# Swapping residues in a minibinder against proteic killer suppression protein

The target is a bacterial proteic killer suppression protein.

Target sequence: MIKSFADKQTQELYSKGKSKKFPADVAPRAARKLEYVDLAVQLEDLKVPPGNRLHPLSGNRQGQHAISINDQWRICFRFEDGDAYEVEVCDYH

Starting binder: EKEKILKELRRELRKIVRAARTADEEGREKLEKEFYRIKKIAEKYGLDYAFYKEYRSLVKSDAQKRLFLRALIIYGDDDDDDDQ

Predicted structure:
Amino acid sequence: MIKSFADKQTQELYSKGKSKKFPADVAPRAARKLEYVDLAVQLEDLKVPPGNRLHPLSGNRQGQHAISINDQWRICFRFEDGDAYEVEVCDYH
Amino acid sequence: EKEKILKELRRELRKIVRAARTADEEGREKLEKEFYRIKKIAEKYGLDYAFYKEYRSLVKSDAQKRLFLRALIIYGDDDDDDDQ
């Protein structure tokens, strides 16, 4: 389950289903992908659907993972023992 | 009325959540279809957010989480891109 968010904008999007911080075409998809993260019991659950492109991050995000929302946006998070922490909807352009 | 619809959806959702605790594989597949069916009803009446909060508040066990995750993946929106 999601236990914490890295920013208020992601928390608002998850809690309300809407946020003005994110583009209108991104917010609904991001909200649905956040449901995947919340429902995952183990990290491998997020390998499906394959469009998630689940992968570890490196550098200053070492210890985090990401799933893709689209070509421009992703969800970054730490996953430990069935819980997700520091969940963040990020633009990687 | 939206409030009456949400009340009925909540009742159906509670049935699904309880059945998921002891369902075998065939029972889980039926419950996944039922969950998606009532989720679509919620969407039709503009109750998406309220329905989300309802099932989020009821999901406690790993079995229930995986049931709803599978339902969302199998019956939800198509993948936006199938990259291989």

All structures and outcomes here were computed rather than measured, with each sequence change judged from its predicted interface.

## The acidic tail and helices 3 and 4

The first candidate was R66A+D80N. In the binder's fourth helix, R66 lay against target V41 and formed a salt bridge with target D45, while D80, in the acidic tail, paired with target R29. Introduced into this binder, the swaps were a predicted setback for binding. The complex could not be modelled reliably. Both swaps removed a charge partner, so either could have been responsible, and the starting design remained the template.

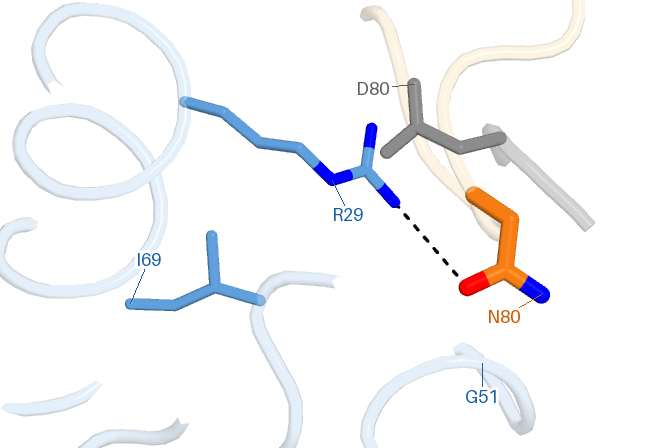
D80N with target R29, G51 and I69, showing the old side chain in gray, the new one in orange and target residues in blue. The close-ups each come from a single predicted structure, whose polar contacts are dashed; the description keeps to bonds found in a majority of the models.

Next came I16T+D48Y+Y55F. Binder I16 and D48 had no steady target contact, while Y55, in helix 3, hydrogen-bonded to target E35. The variant's predicted affinity increased, and it became the template. T16 stayed out of contact, Y48 rested on target E35 and hydrogen-bonded to it, and F55 settled against target L39. Elsewhere, binder Y49 lost a hydrogen bond to the backbone of target S15. Plausibly, one ring took over the polar job while the other gained a hydrophobic partner, though no swap was isolated.

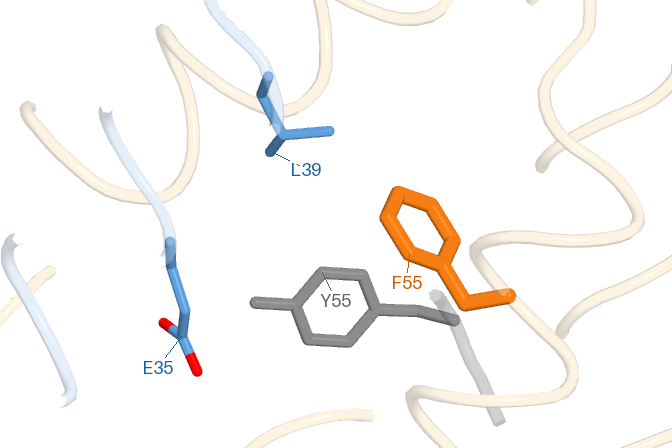
Y55F with target E35 and L39.

In R56E+L69W, the outgoing arginine had a salt bridge to target D38 and hydrogen bonds to target Y14 and the I2 backbone. The leucine sat against target Y36 and L39. As a result of the swaps, much predicted affinity was lost, and no trustworthy pose emerged. Glutamate probably repelled target D38, and tryptophan may have been too bulky for the leucine's place.

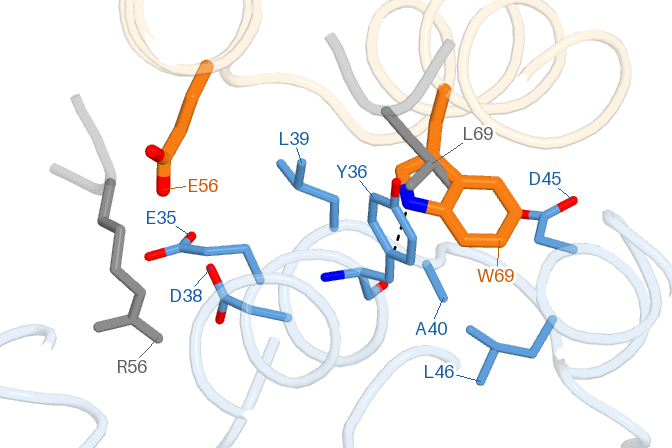
L69W and R56E with target Y36, D38, L39 and nearby residues.

Y49S was tried alone, replacing a helix 3 ring that leaned on target K16 and G17. Its predicted effect on binding was strongly favorable, and it was carried forward. S49 hydrogen-bonded to the backbone of target S15, binder Y48 reached target K16, and binder K39 formed a salt bridge with target E35, although binder E43 also approached that acid. A small hydroxyl side chain likely let the helix seat better against the target backbone.

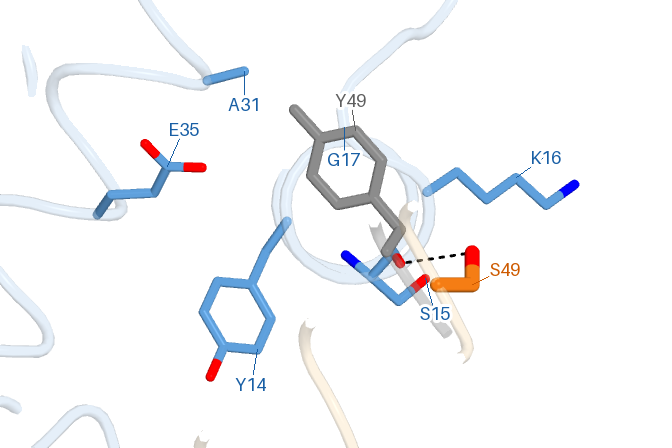
Y49S with target S15, K16, G17 and their surroundings.

K65P+D80A changed a helix 4 lysine lying across target M1, L39 and V41, plus the tail's partner for target R29. Predicted affinity worsened sharply, and the binder could not be placed with confidence. Proline disrupts helices and cannot span that surface, making it the likelier culprit, but the aspartate was removed too.

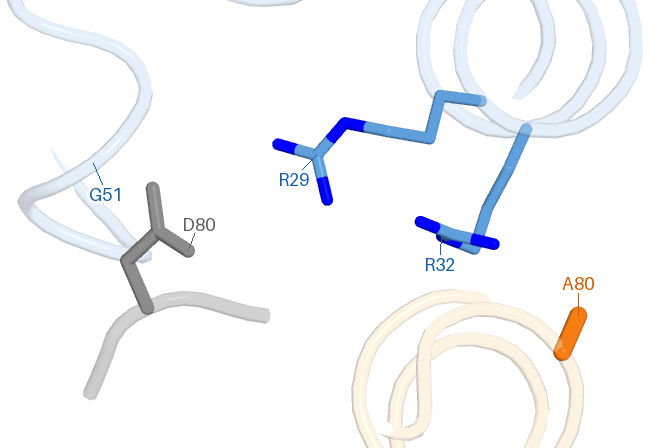
D80A with target R29, R32 and G51, the variant laid onto the earlier design's pose.

D81E lengthened a tail residue that only grazed target P49. Introduced into this binder, it was predicted to be a neutral change and was not kept. E81 brushed target G51 instead, so presumably one marginal contact simply replaced another.

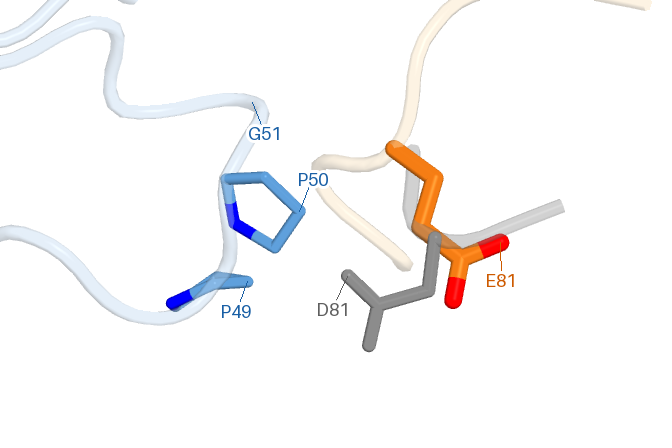
D81E with target P49, P50 and G51.

## Around target E35, and the binder's ends

S49Y+Y52R+I73V altered three contacts. Binder S49 bonded to the target S15 backbone, Y52 touched target Y14, E35 and D38 and hydrogen-bonded to the last, and I73 met target Y36, V48 and P49. The variant's modelled affinity decreased. R52 gained salt bridges to both acids and a hydrogen bond to target Y14, but Y49 merely rested on target S15, and V73 no longer reached target V48. Since serine had already beaten tyrosine at 49, that reversal probably contributed.

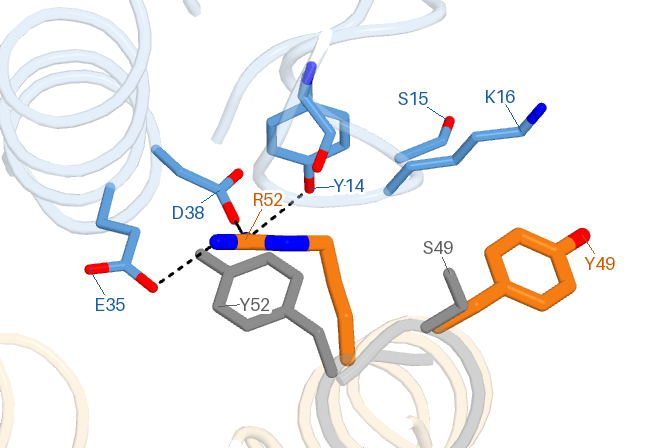
Y52R and S49Y with target Y14, S15, K16, E35 and D38.

K39M+D79L replaced the helix 2 lysine paired with target E35 and a tail aspartate that skimmed target R32. As a result, predicted affinity was lost. M39 found no steady partner, L79 still only skimmed the arginine, and binder Y48 left target K16 and G17. Hydrophobic side chains seemed a poor match for these charged neighbours.

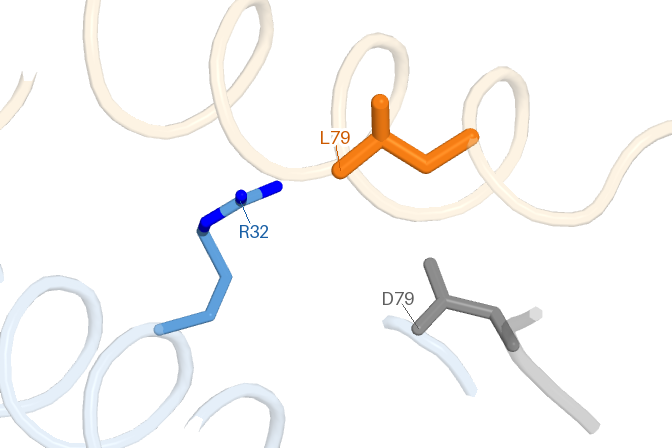
D79L with target R32, the old binder laid onto the new pose.

G27E+K40R+Y52M combined two helix 2 positions lacking steady contacts with the tyrosine spanning target Y14, E35 and D38. The computed effect on binding was favorable, giving a new template. E27 and R40 remained out of contact, M52 touched only target E35, and binder R56 moved its backbone hydrogen bond from target I2 to Y14. Flexible methionine may have fitted more easily, or replacing glycine may have steadied helix 2.

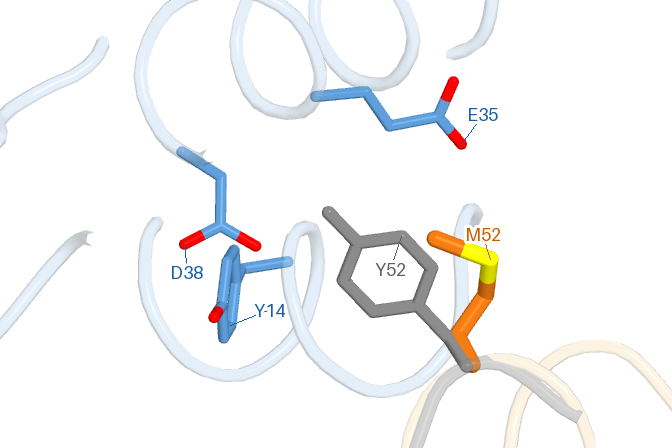
Y52M with target Y14, E35 and D38.

E1S+D81E changed the binder's first residue, which had no steady contact, and the aspartate now grazing target P49 and P50. Predicted affinity improved, and both swaps were kept. Neither new residue held a target contact, and D81E alone had been neutral on an earlier template, so the contacts do not explain this gain.

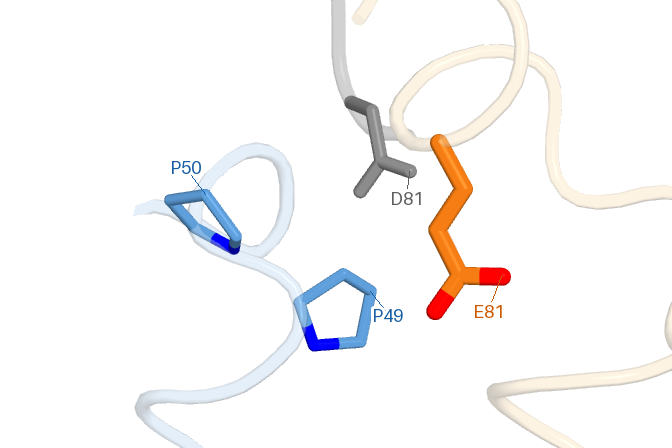
D81E with target P49 and P50.

## Helix 4 and the ring at position 48

S49L+K65Y+L72V replaced the serine bonded to the target S15 backbone, the lysine across target M1, L39 and V41, and a leucine against target Y36. Introduced together, these were a major predicted setback, leaving no dependable pose. Leucine cannot make the serine's side-chain hydrogen bond, tyrosine is bulkier and less flexible than lysine, and valine shortens the reach at 72. Any of these could have mattered.

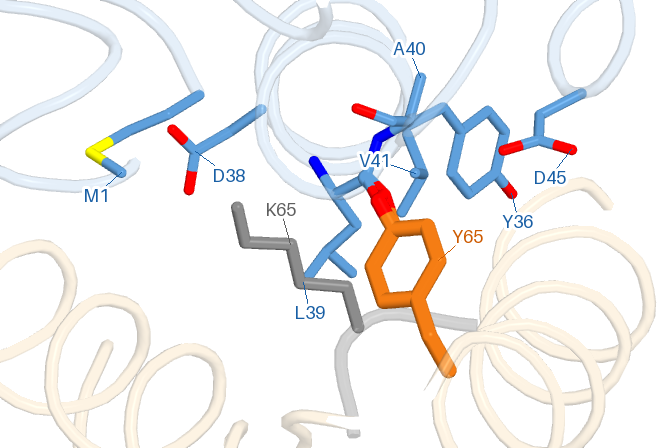
K65Y with target M1, L39, V41 and nearby residues.

I73V+D80Q trimmed the isoleucine touching target Y36, V48 and P49 and neutralized an aspartate that by now had no steady contact. The variant's predicted affinity was maintained, and the template stood. V73 kept target Y36 and P49, while Q80 touched nothing consistently. The contact with target V48 appeared dispensable, which also made I73V a less likely cause of the earlier S49Y+Y52R+I73V loss.

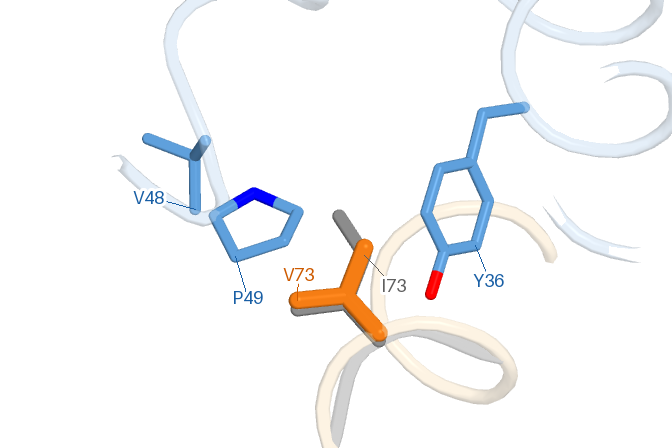
I73V with target Y36, V48 and P49.

In Y48W+R66Q+D80N, the outgoing tyrosine lay on target K16, G17 and E35 and hydrogen-bonded to that glutamate. Binder R66 held target V41 and D45, and D80 was free. As a result of these swaps, a great deal of predicted affinity was lost. W48 kept the hydrogen bond but none of the packing, Q66 kept only target V41, and N80 just reached target R32. With position 80 recently tolerant of glutamine, the losses at 48 and 66 were the likelier causes.

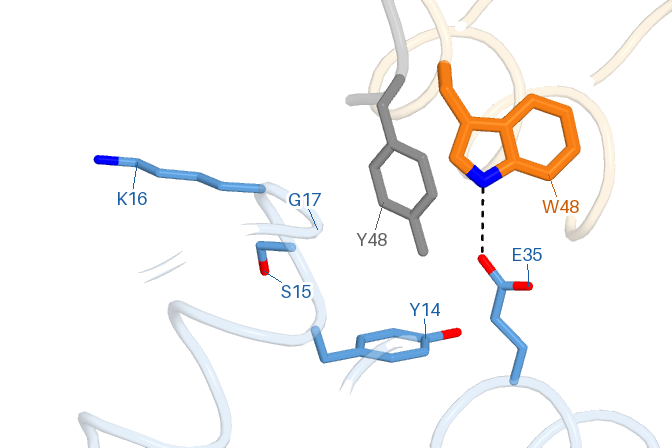
Y48W with target K16, G17, E35 and nearby residues.

Y48E changed only that tyrosine, with its contacts to target K16, G17 and E35. The predicted effect on binding was detrimental. E48 made no steady contact, and binder K39 lost its salt bridge to target E35. Like the original aspartate, glutamate offered no ring to pack and was probably unwelcome near another acid.

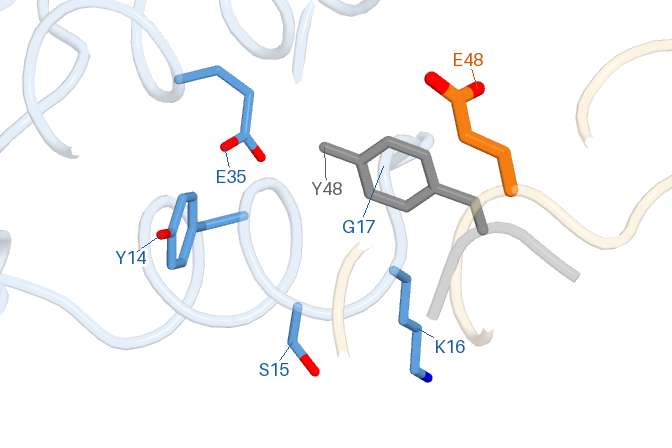
Y48E with target K16, G17, E35 and nearby residues.

K65R+R66H swapped the neighbours that covered target M1, L39 and V41 and bridged to target D45. Predicted affinity held steady, so the template was unchanged. R65 retained the lysine's packing and added hydrogen bonds to the backbone of target L39, A40 and G82. H66 still touched target V41 and hydrogen-bonded to target D45. Both old roles seemed covered, although a gain at one position could have masked a loss at the other.

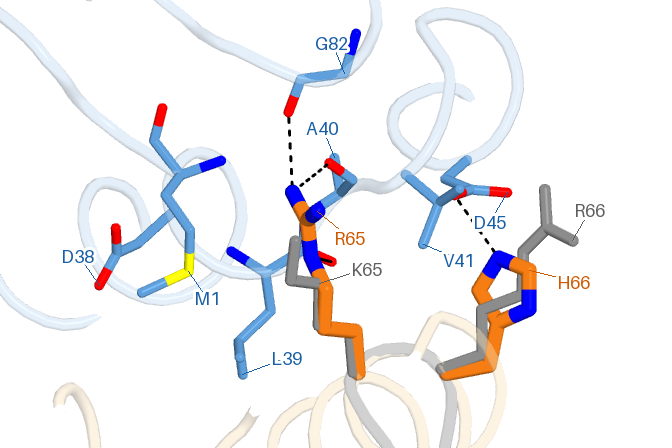
K65R and R66H with target M1, L39, A40, V41, D45 and G82.

## The surface from target Y14 to L39

F55W+K65V changed two residues that both touched target L39, with K65 also reaching target M1 and V41. Introduced into this binder, the pair was a severe predicted setback, and the model gave no reliable placement. Tryptophan may have crowded the site, while valine was probably too short to stand in for lysine or arginine.

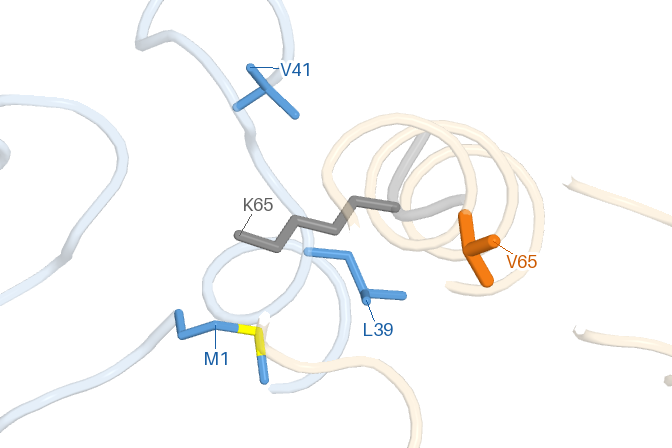
K65V with target M1, L39 and V41, the variant laid onto the earlier design's pose.

Y48F+L72Q removed the hydroxyl bonded to target E35 and put a polar side chain in place of the leucine against target Y36. The variant's computed affinity decreased. F48 stayed on target K16 and G17 but lost E35 entirely, while Q72 touched target E35 and Y36. This suggested that position 48 needed both ring and hydroxyl, though the glutamine may have shared the blame.

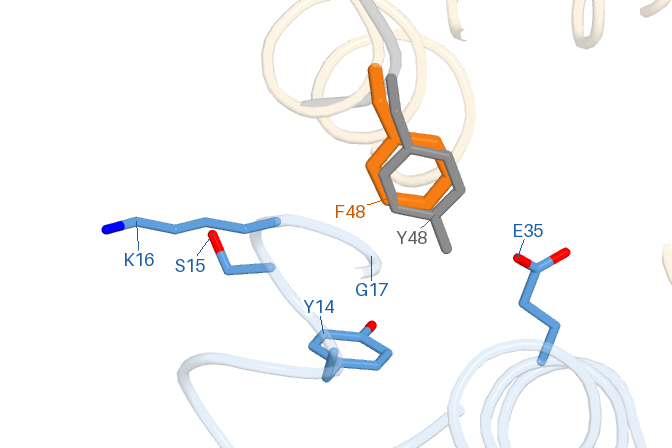
Y48F with target K16, G17, E35 and nearby residues.

A42G+S49Y+F55R replaced a helix 2 alanine without steady contacts, the serine bonded to the target S15 backbone, and the ring on target L39. As a result, predicted affinity fell steeply. G42 stayed out of contact, and R55 kept target L39 while forming salt bridges with target E35 and D38. Y49 lay on target K16 and G17, bonding to the latter's backbone, while binder Y48 lost target K16 and binder K39 lost target E35. Bulk at 49 may have disturbed the seating, and glycine may have loosened the helix.

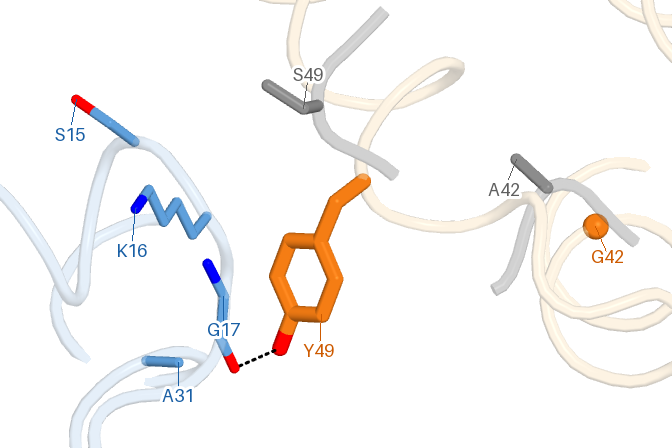
S49Y and A42G with target S15, K16, G17 and A31.

R56Q+R66K+D79R changed the partners of target D38, D45 and R29, respectively. Binder R56 also touched target M1 and hydrogen-bonded to target Y14, and R66 touched target V41. The predicted effect on binding was detrimental. Q56 kept target M1 and Y14, K66 kept target V41, and R79 had no steady contact. All three salt bridges were gone, even where lysine preserved the charge, which likely explained the decline.

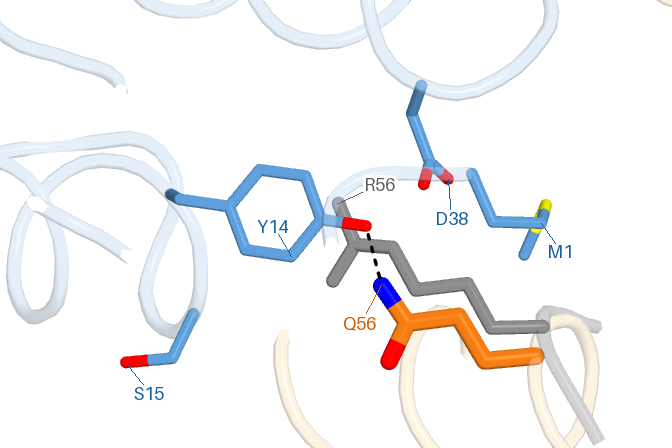
R56Q with target M1, Y14, S15 and D38.

## What this target wants

The best design was the template carrying E1S+I16T+G27E+K40R+D48Y+Y49S+Y52M+Y55F+D81E. It was predicted to bind far better than the start, with a confidently modelled interface.

Final binder: SKEKILKELRRELRKTVRAARTADEEEREKLEKEFYRIKRIAEKYGLYSAFMKEFRSLVKSDAQKRLFLRALIIYGDDDDEDDQ

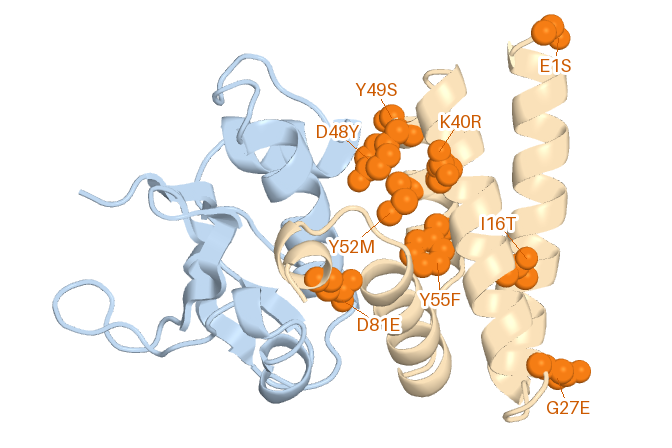
The whole final complex, with the target pale blue, the binder pale orange and side chains that differ from the start as orange spheres.

On helix 3, the predictions favor tyrosine at 48, covering target K16 and G17 while hydrogen-bonding to target E35, and a small serine at 49 for the target S15 backbone. These have the clearest support, since each position was tested alone. The favored arrangement also has methionine at 52 against target E35, phenylalanine at 55 against target L39, and arginine at 56 for target Y14 and D38, with binder K39 pairing with target E35 from helix 2.

On helix 4, they favor a long lysine or arginine at 65 across target M1, L39 and V41, and a residue at 66 that engages target D45, as arginine and histidine did. Leucines at 69 and 72, with isoleucine or valine at 73, cover target Y36. In the tail, binder D78 and D79 suit the basic patch of target R29 and K33, while 80 and 81 look more forgiving.

The predictions argue against bulk at 49 and acid at 48. Less certainly, because the swaps came in groups, they disfavor tryptophan at 48, 55 or 69, proline, valine or tyrosine at 65, and giving up the charge partners at 39, 56 and 79. New salt bridges from arginine at 52 or 55 did not rescue their candidates, so preserving the fit around target S15 to G17 looks more valuable than adding charge.